Substitutions in a minibinder against a Mycetocola head-tail adaptor protein

The starting design is a helical minibinder of 67 residues that lies across strands and loops of its target, the head-tail adaptor protein from Mycetocola.

Target sequence: MTRRVSETADWFRFVSGGEDPHGQPIGSFAPAAPLPVLAVEEMTSTQPRTPGHDRLIRTATVYVPADSELSVHDRVSLRGRTYAVESEPRSWWHPSMGPMGMVVDLRHVQG

Starting design: DEAIRMARRMLEADMKSERDLRRMARYIPGFRFLRHMSRRIVEEEPGASPRLRRLARRFLEFARRLQ

Folding the sequences together gives this model.
Amino acid sequence: MTRRVSETADWFRFVSGGEDPHGQPIGSFAPAAPLPVLAVEEMTSTQPRTPGHDRLIRTATVYVPADSELSVHDRVSLRGRTYAVESEPRSWWHPSMGPMGMVVDLRHVQG
Amino acid sequence: DEAIRMARRMLEADMKSERDLRRMARYIPGFRFLRHMSRRIVEEEPGASPRLRRLARRFLEFARRLQ
């Protein structure tokens, strides 16, 4: 089946190896797996650091199927950029249609 | 395309009255999804029917009034 506007991202599941002394996760990433993406909203904003030296912050919000298994610390490669899953994926609903899937906030982690 | 089918169903349900639109608009992830998909339908989707395009355009006008 060929779908015109379906977008598939690369999903890199974080495999925990424990925590460092400060409670931060230690681990590695599993090989890429396909992640169906229903819609993508990419955003770029500036965060002032010093006058004239603003930092660009790239984020994305993605809408994925309800059965997606993304977690915090996972990575997603989408449209040529690698993002970290920034917060726990959230279910979203429509008032009359019920559950619609998961929404996931991503933050760009390398250039 | 599943995302376009979802957006069409949402538009058909929500564009029946201003009351239905305002109720849906309180569901922020759904509102954002529909705004994004409506823009895509109007600007980028060559296969969208004229009716679907009109619904998406009307939703975008509503969305501008809320912002």
């Amino acid at each position: 089946m060929t779908r015109r506007v379906s977008e598939t991202a690369d999903w890199f599941r974080f495999v925990s190896g424990g925590e460092d002394p400060h409670g931060q996760p230690i681990g590695s990433f599993a090989p890429a797996a396909p992640l169906p993406v229903l819609a993508v909203e990419e955003m770029t904003s500036t965060q002032p650091r010093t006058p004239g030296h603003d930092r660009l912050i790239r984020t994305a919000t993605v809408y994925v199927p309800a059965d997606s298994e993304l977690s915090v610390h996972d990575r997603v490669s989408l449209r040529g950029r690698t993002y970290a899953v920034e917060s726990e994926p959230r279910s979203w609903w429509h008032p009359s249609m019920g559950p619609m899937g998961m929404v996931v906030d991503l933050r760009h982690v390398q250039g | 395309d599943e995302a376009i089918r979802m957006a069409r169903r949402m538009l058909e349900a929500d564009m029946k009255s201003e009351r239905d639109l305002r109720r849906m608009a309180r569901y922020i992830p759904g509102f954002r999804f529909l705004r994004h998909m409506s823009r895509r339908i109007v600007e980028e989707e060559p296969g969208a029917s004229p009716r679907l395009r009109r619904l998406a355009r009307r939703f975008l006008e509503f969305a501008r009034r809320l912002q």

The binder's first helix runs from target L38 to the target loop containing H94 and M97, and its second helix rests on target P95. Its third helix crosses the strands bearing target A39, E41, Y63 and W92. All structures and binding effects described here are computed, not measured. Each round modifies the current lead, which is the best design so far and initially the starting design.

1. The substitution is E to L at position 2, where the glutamate in the first helix rests against target L38. With this change, predicted binding comes out about equal to that of the current lead, which stays. The leucine also lies against target L38, suggesting that either side chain can supply the carbon surface for this contact.

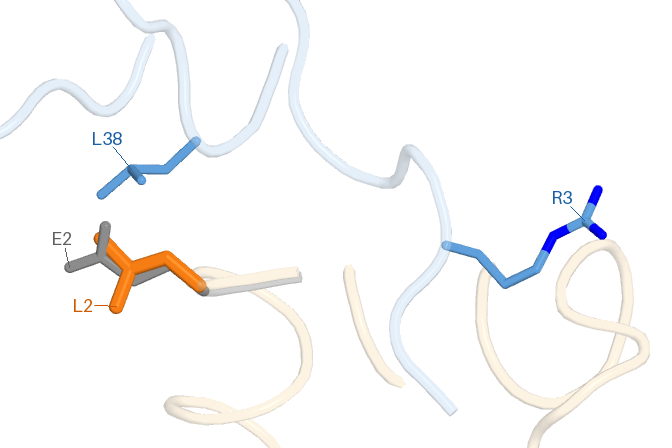
E to L at position 2 near target R3 and L38, with the old side chain gray, the new one orange and target residues blue. Here and below, any dashes link polar atoms that lie close in one sampled model; the discussion ignores those that don't recur across predictions.

2. This round combines M to I at position 10, I to P at position 28 and G to L at position 30. Binder M10 contacts target W92, H94, M97 and M100, binder I28 has no lasting contact, and binder G30 grazes target W92. Predicted consequence: preserved binding, with no change of lead. The isoleucine loses target W92, the leucine reaches target W92 and H94, and the proline stays clear. Loss and gain may cancel.

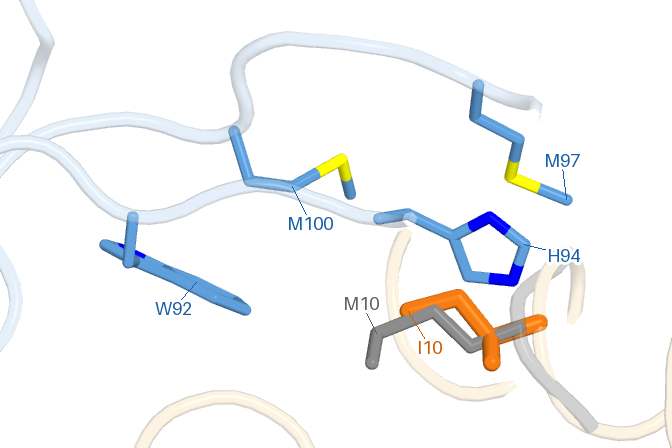
M to I at position 10, with target W92, H94, M97 and M100.

3. The substitutions are A to G at position 3, A to E at position 13 and Y to G at position 27. Binder A3 rests on target L38, binder A13 brushes target H94 and S96, and binder Y27 lies against target P95. If these are introduced, the predicted verdict is improvement, and all three are carried forward. The glutamate hydrogen-bonds to target S96, while the glycines make little or no contact. The new bond may outweigh the lost packing, but its effect is not isolated.

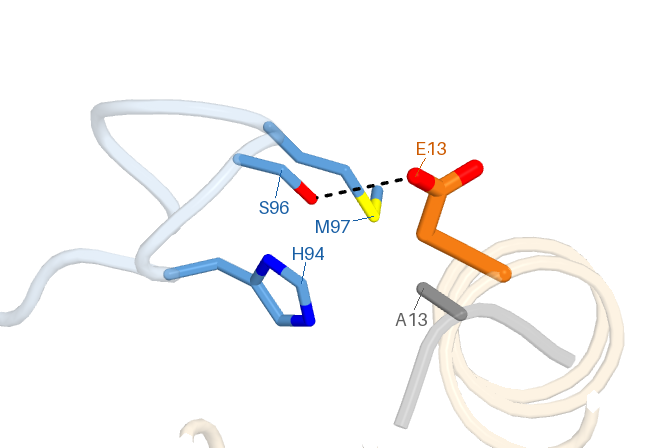
A to E at position 13, with target H94, S96 and M97.

4. Next is G to N at position 30, where the glycine in the third helix only grazes target W92. With asparagine, modelled binding comes out stronger, and the variant becomes the current lead. Binder N30 hydrogen-bonds to target W92 and the backbone of target W93, and lies against target H94, though a few contacts elsewhere disappear. The leucine of round 2 reaches this patch without a net gain for that combination, so the amide's hydrogen bonds probably matter more than filling space.

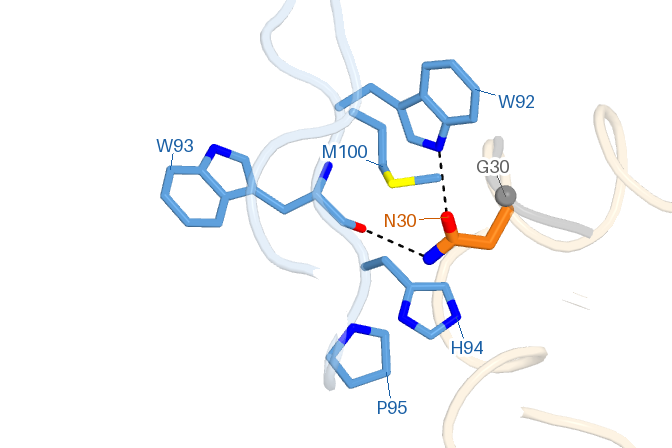
G to N at position 30, with target W92, W93, H94, P95 and M100.

5. This round tries D to N at position 1, D to Y at position 14 and F to Y at position 33. Binder D1 hydrogen-bonds to the target backbone at R4 and S6, and binder D14 to target H94. Binder F33 sits on target L38, A39, Y63 and W92. Predicted consequence: greatly weakened binding, so the lead stands. The variant has no reliable placement on the target, leaving no contacts to explain the loss.

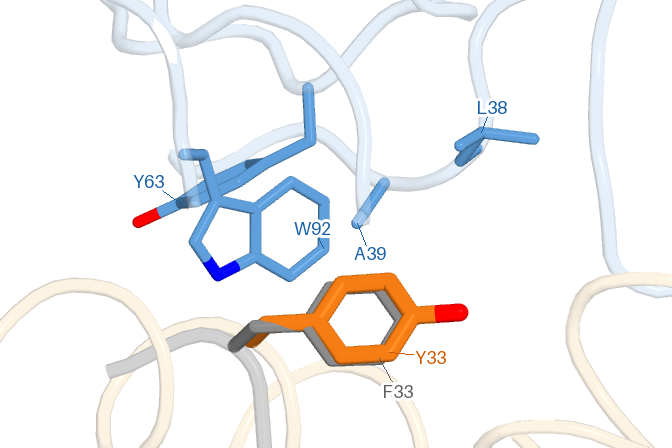
F to Y at position 33, with target L38, A39, Y63 and W92.

6. The substitutions are D to R at position 1, R to E at position 5 and R to H at position 32. Binder D1 holds the target backbone, and binder R5 skims target R3. Binder R32 forms a salt bridge with target E41 and a hydrogen bond with target T61. If these are introduced, the computed verdict is impairment, and they are dropped. The new residues make faint contacts at most. Histidine is shorter than arginine and mostly uncharged, and the bonds lost there and at position 1 plausibly account for the decline.

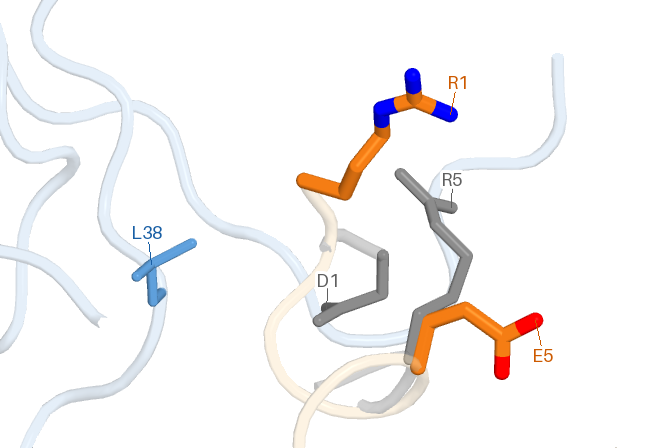
D to R at position 1 and R to E at position 5 near target L38, with the old binder laid onto the new pose.

7. This round combines M to R at position 10, R to E at position 32 and F to L at position 33. The methionine contacts target H94, M97 and M100, the arginine pairs with target E41, and the phenylalanine covers the patch around target Y63. With these changes, predicted binding comes out far weaker than for the current lead, which stays. No dependable pose emerges. A charge among methionines and an acid facing target E41 are both plausible liabilities.

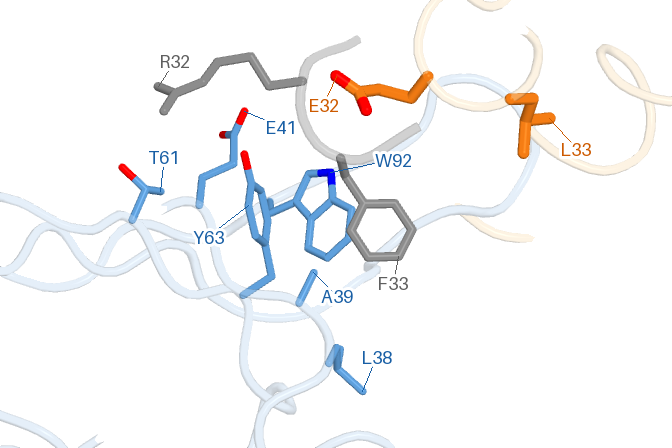
F to L at position 33 and R to E at position 32, overlaid on the earlier pose, with target L38, A39, E41, T61, Y63 and W92.

8. The substitution is F to V at position 31, a third-helix site with no lasting target contact. Predicted consequence: strengthened binding, and the valine joins the current lead. It makes no lasting contact either, so the interface does not explain the gain. An effect on the binder's own packing is possible.

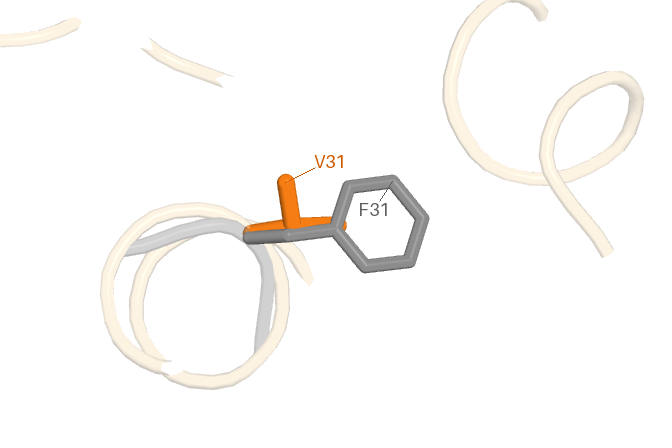
F to V at position 31, with no target residue close enough to draw.

9. Next is R to E at position 8, where the arginine in the first helix does not engage the target. If this is introduced, the expected verdict for binding is essentially no change, and the lead stays. The glutamate is likewise unengaged. Elsewhere, binder M24 gains contact with target H94 and P95, and binder E44 with target R4, without evident benefit.

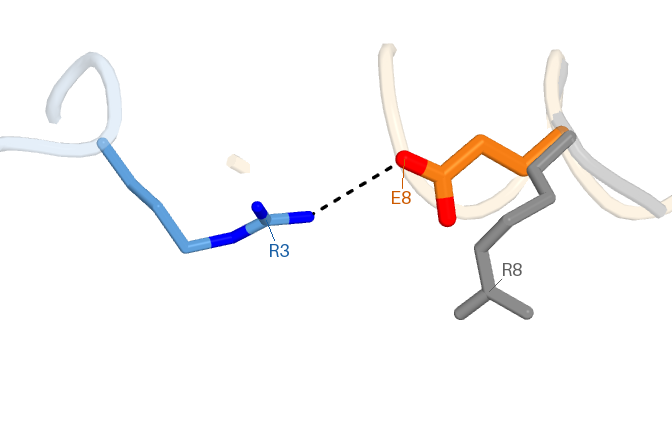
R to E at position 8, with target R3.

10. This round tries D to K at position 1, N to G at position 30 and R to L at position 32. Binder D1 now only brushes target R4, V5 and S6. Binder N30 bonds to target W92 and W93, and binder R32 to target E41 and T61. With these changes, modelled binding comes out far weaker, and the lead is retained. The variant cannot be placed with confidence. Neither glycine nor leucine can form side-chain hydrogen bonds, so losing two polar anchors is a likely explanation.

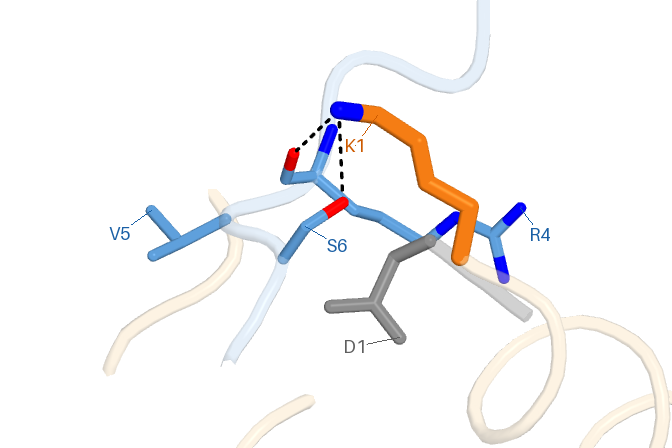
D to K at position 1, with target R4, V5 and S6.

11. The substitutions are E to L at position 2, R to E at position 8 and E to Q at position 13. Binder E2 touches target L38 and bonds through its backbone to target S6, while the other two currently lack stable contacts. Predicted consequence: strengthened binding, and all three enter the current lead. The leucine keeps both contacts, binder E8 grazes target M1, and binder Q13 rests against target S96 and hydrogen-bonds to it. Binder M24 also gains target H94 and P95. The first two substitutions are neutral alone in rounds 1 and 9, so the gain may come from the glutamine or from the combination.

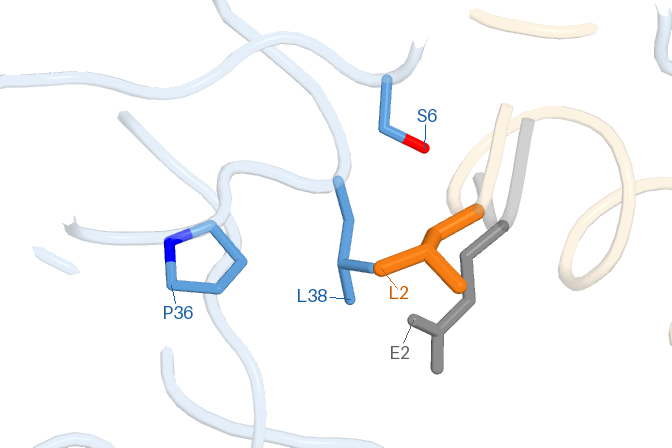
E to L at position 2, with target S6, P36 and L38.

12. This round combines M to L at position 10, M to Q at position 37 and S to T at position 49. Binder M10 contacts target H94, M97 and M100, binder M37 skims target L38 and A39, and binder S49 is off the interface. If these are introduced, the predicted verdict is severe impairment, so none is kept. The leucine retains the same partners, the glutamine bonds to the backbone of target L38, and the threonine stays clear. Binder M24 loses target H94 and P95, but the contacts hardly explain so large a drop.

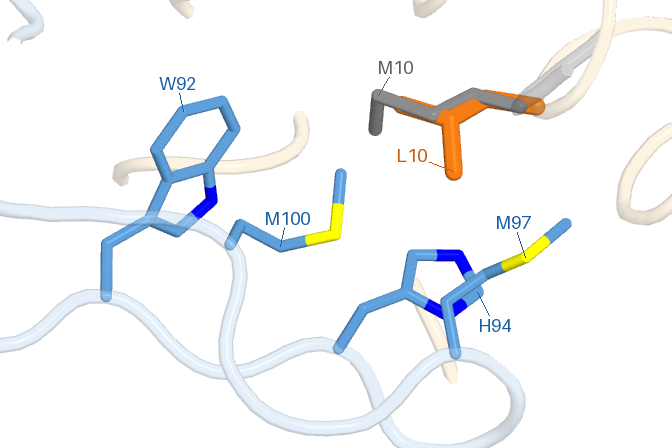
M to L at position 10, with target W92, H94, M97 and M100.

13. Here F to Y at position 33 is tried alone, at the ring that sits on target L38, A39, Y63 and W92. With tyrosine, computed binding comes out about equal to that of the current lead, which stays. The ring keeps its partners, while binder M10 gains target W92 and binder M24 loses its loop contacts. The hydroxyl appears tolerated, making it unlikely to be the sole cause of the loss in round 5.

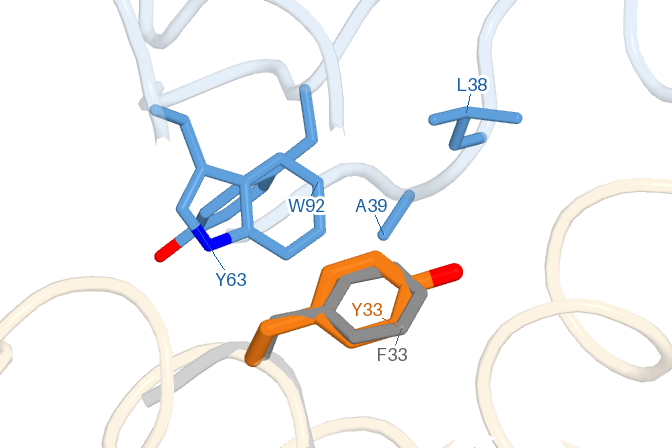
F to Y at position 33, with target L38, A39, Y63 and W92.

14. The substitutions are I to A at position 4, F to Y at position 33 and E to P at position 45. Binder I4 has no stable target contact, binder F33 covers its hydrophobic patch, and binder E45 forms a salt bridge with target R4. Predicted consequence: greatly weakened binding, and the lead stands. There is no trustworthy pose. Since tyrosine alone is tolerated, suspicion falls on the lost charge pair, proline's backbone constraint or poorer packing within the binder.

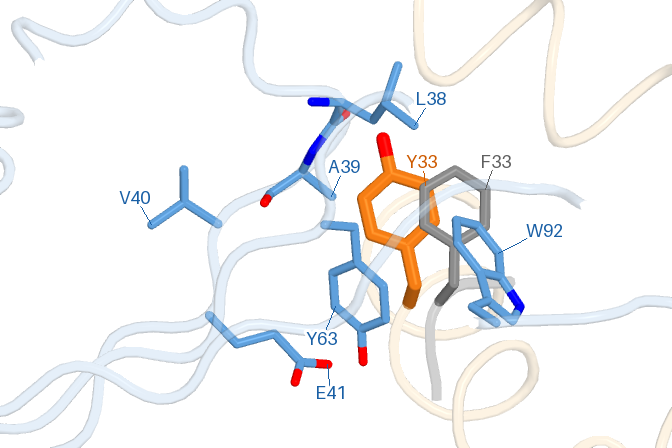
F to Y at position 33, overlaid on the earlier pose, with target L38, A39, V40, E41, Y63 and W92.

15. This round tries M to A at position 6, Q to R at position 13 and R to Y at position 32. The methionine touches target M100, the glutamine bonds to target S96, and the arginine holds target E41 and T61. If these are introduced, the modelled verdict is impairment, and the lead is unchanged. Binder A6 scarcely reaches target M100, binder R13 lies on target M97, and binder Y32 only grazes target Y63. Binder L2 and M24 lose contacts too, so several losses probably add up.

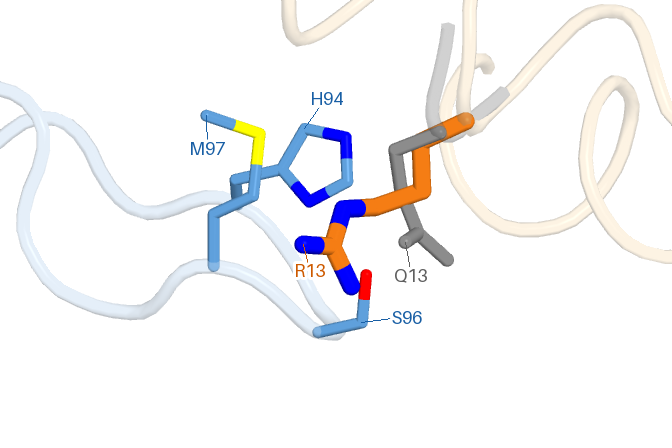
Q to R at position 13, with target H94, S96 and M97.

16. The substitution is D to N at position 14, where the aspartate lies against target H94 and hydrogen-bonds to it. With asparagine, predicted binding comes out far weaker, so the current lead keeps aspartate. A hydrogen bond survives, but the close packing on target H94 is lost, as is that of binder Q13 on target S96. The two side chains are similar in size, which suggests that the histidine prefers a negatively charged partner.

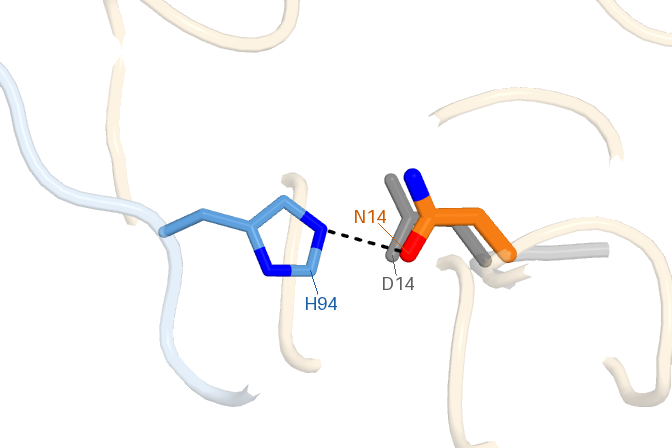
D to N at position 14, with target H94.

17. This round combines R to N at position 32, F to W at position 33 and E to Q at position 45. The arginine and glutamate form salt bridges with target E41 and R4 respectively, and the phenylalanine sits by target Y63 and W92. Predicted consequence: greatly weakened binding, and the variant is dropped. No convincing pose is found. Neutral amides cannot replace the salt bridges, and tryptophan may be too bulky, but these causes cannot be separated.

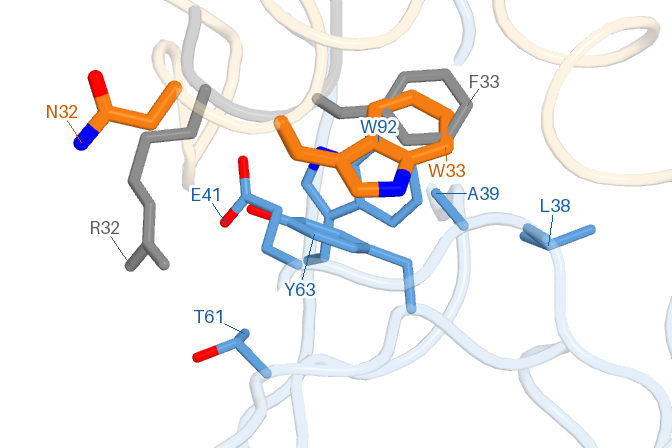
F to W at position 33 and R to N at position 32, overlaid on the earlier pose, with target L38, A39, E41, T61, Y63 and W92.

18. The substitutions are L to E at position 2, G to A at position 3 and Q to A at position 13. Binder L2 contacts target S6 and L38, binder G3 brushes target L38, and binder Q13 bonds to target S96. If these are introduced, the predicted verdict is impairment, so the lead stays. Binder E2 and A3 both rest on target L38, but the hydrogen bonds to target S6 and S96 disappear, which may outweigh the added packing.

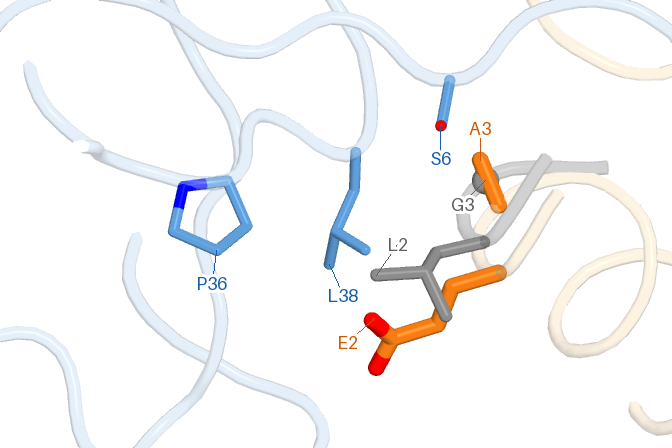
L to E at position 2 and G to A at position 3, with target S6, P36 and L38.

19. The substitution is R to T at position 5, where the arginine has no lasting target contact. With threonine, modelled binding comes out about equal to that of the current lead, which stays. The threonine is also unengaged, consistent with a site that contributes little.

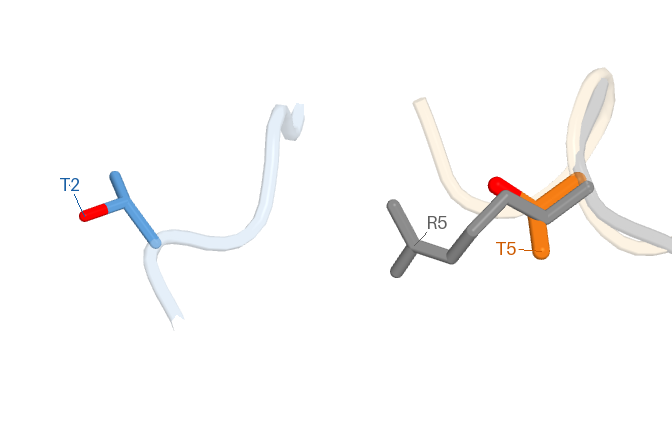
R to T at position 5, with target T2.

The best design overall is the lead from round 11: DLGIRMAERMLEQDMKSERDLRRMARGIPNVRFLRHMSRRIVEEEPGASPRLRRLARRFLEFARRLQ

It differs from the start by carrying L2, G3, E8, Q13, G27, N30 and V31. Its predicted binding is far better, and its interface is modelled with confidence.

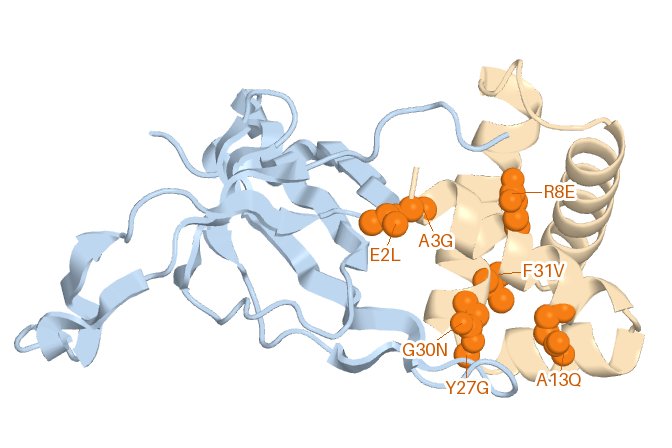
The final complex, with the target pale blue, the binder pale orange and side chains that differ from the start as orange spheres.

Along the target stretch from W92 to M100, the predictions favor polar partners beside a hydrophobic contact. The clearest evidence is for aspartate at binder position 14, facing target H94, and asparagine at position 30, bonding to target W92 and W93. Glutamine at position 13, for target S96, and methionines at positions 6 and 10, against the target's methionines, are supported only by combined substitutions.

Across the strands, the predictions favor phenylalanine or tyrosine at binder position 33 and arginine at position 32, opposite target E41. Binder E44 and E45 pair with target R4, and valine is preferred to phenylalanine at position 31 for reasons the contacts do not show. The clearest change to avoid is neutralizing binder D14. Every variant replacing binder R32 or E45 is also predicted to bind more weakly, although each carries other substitutions as well.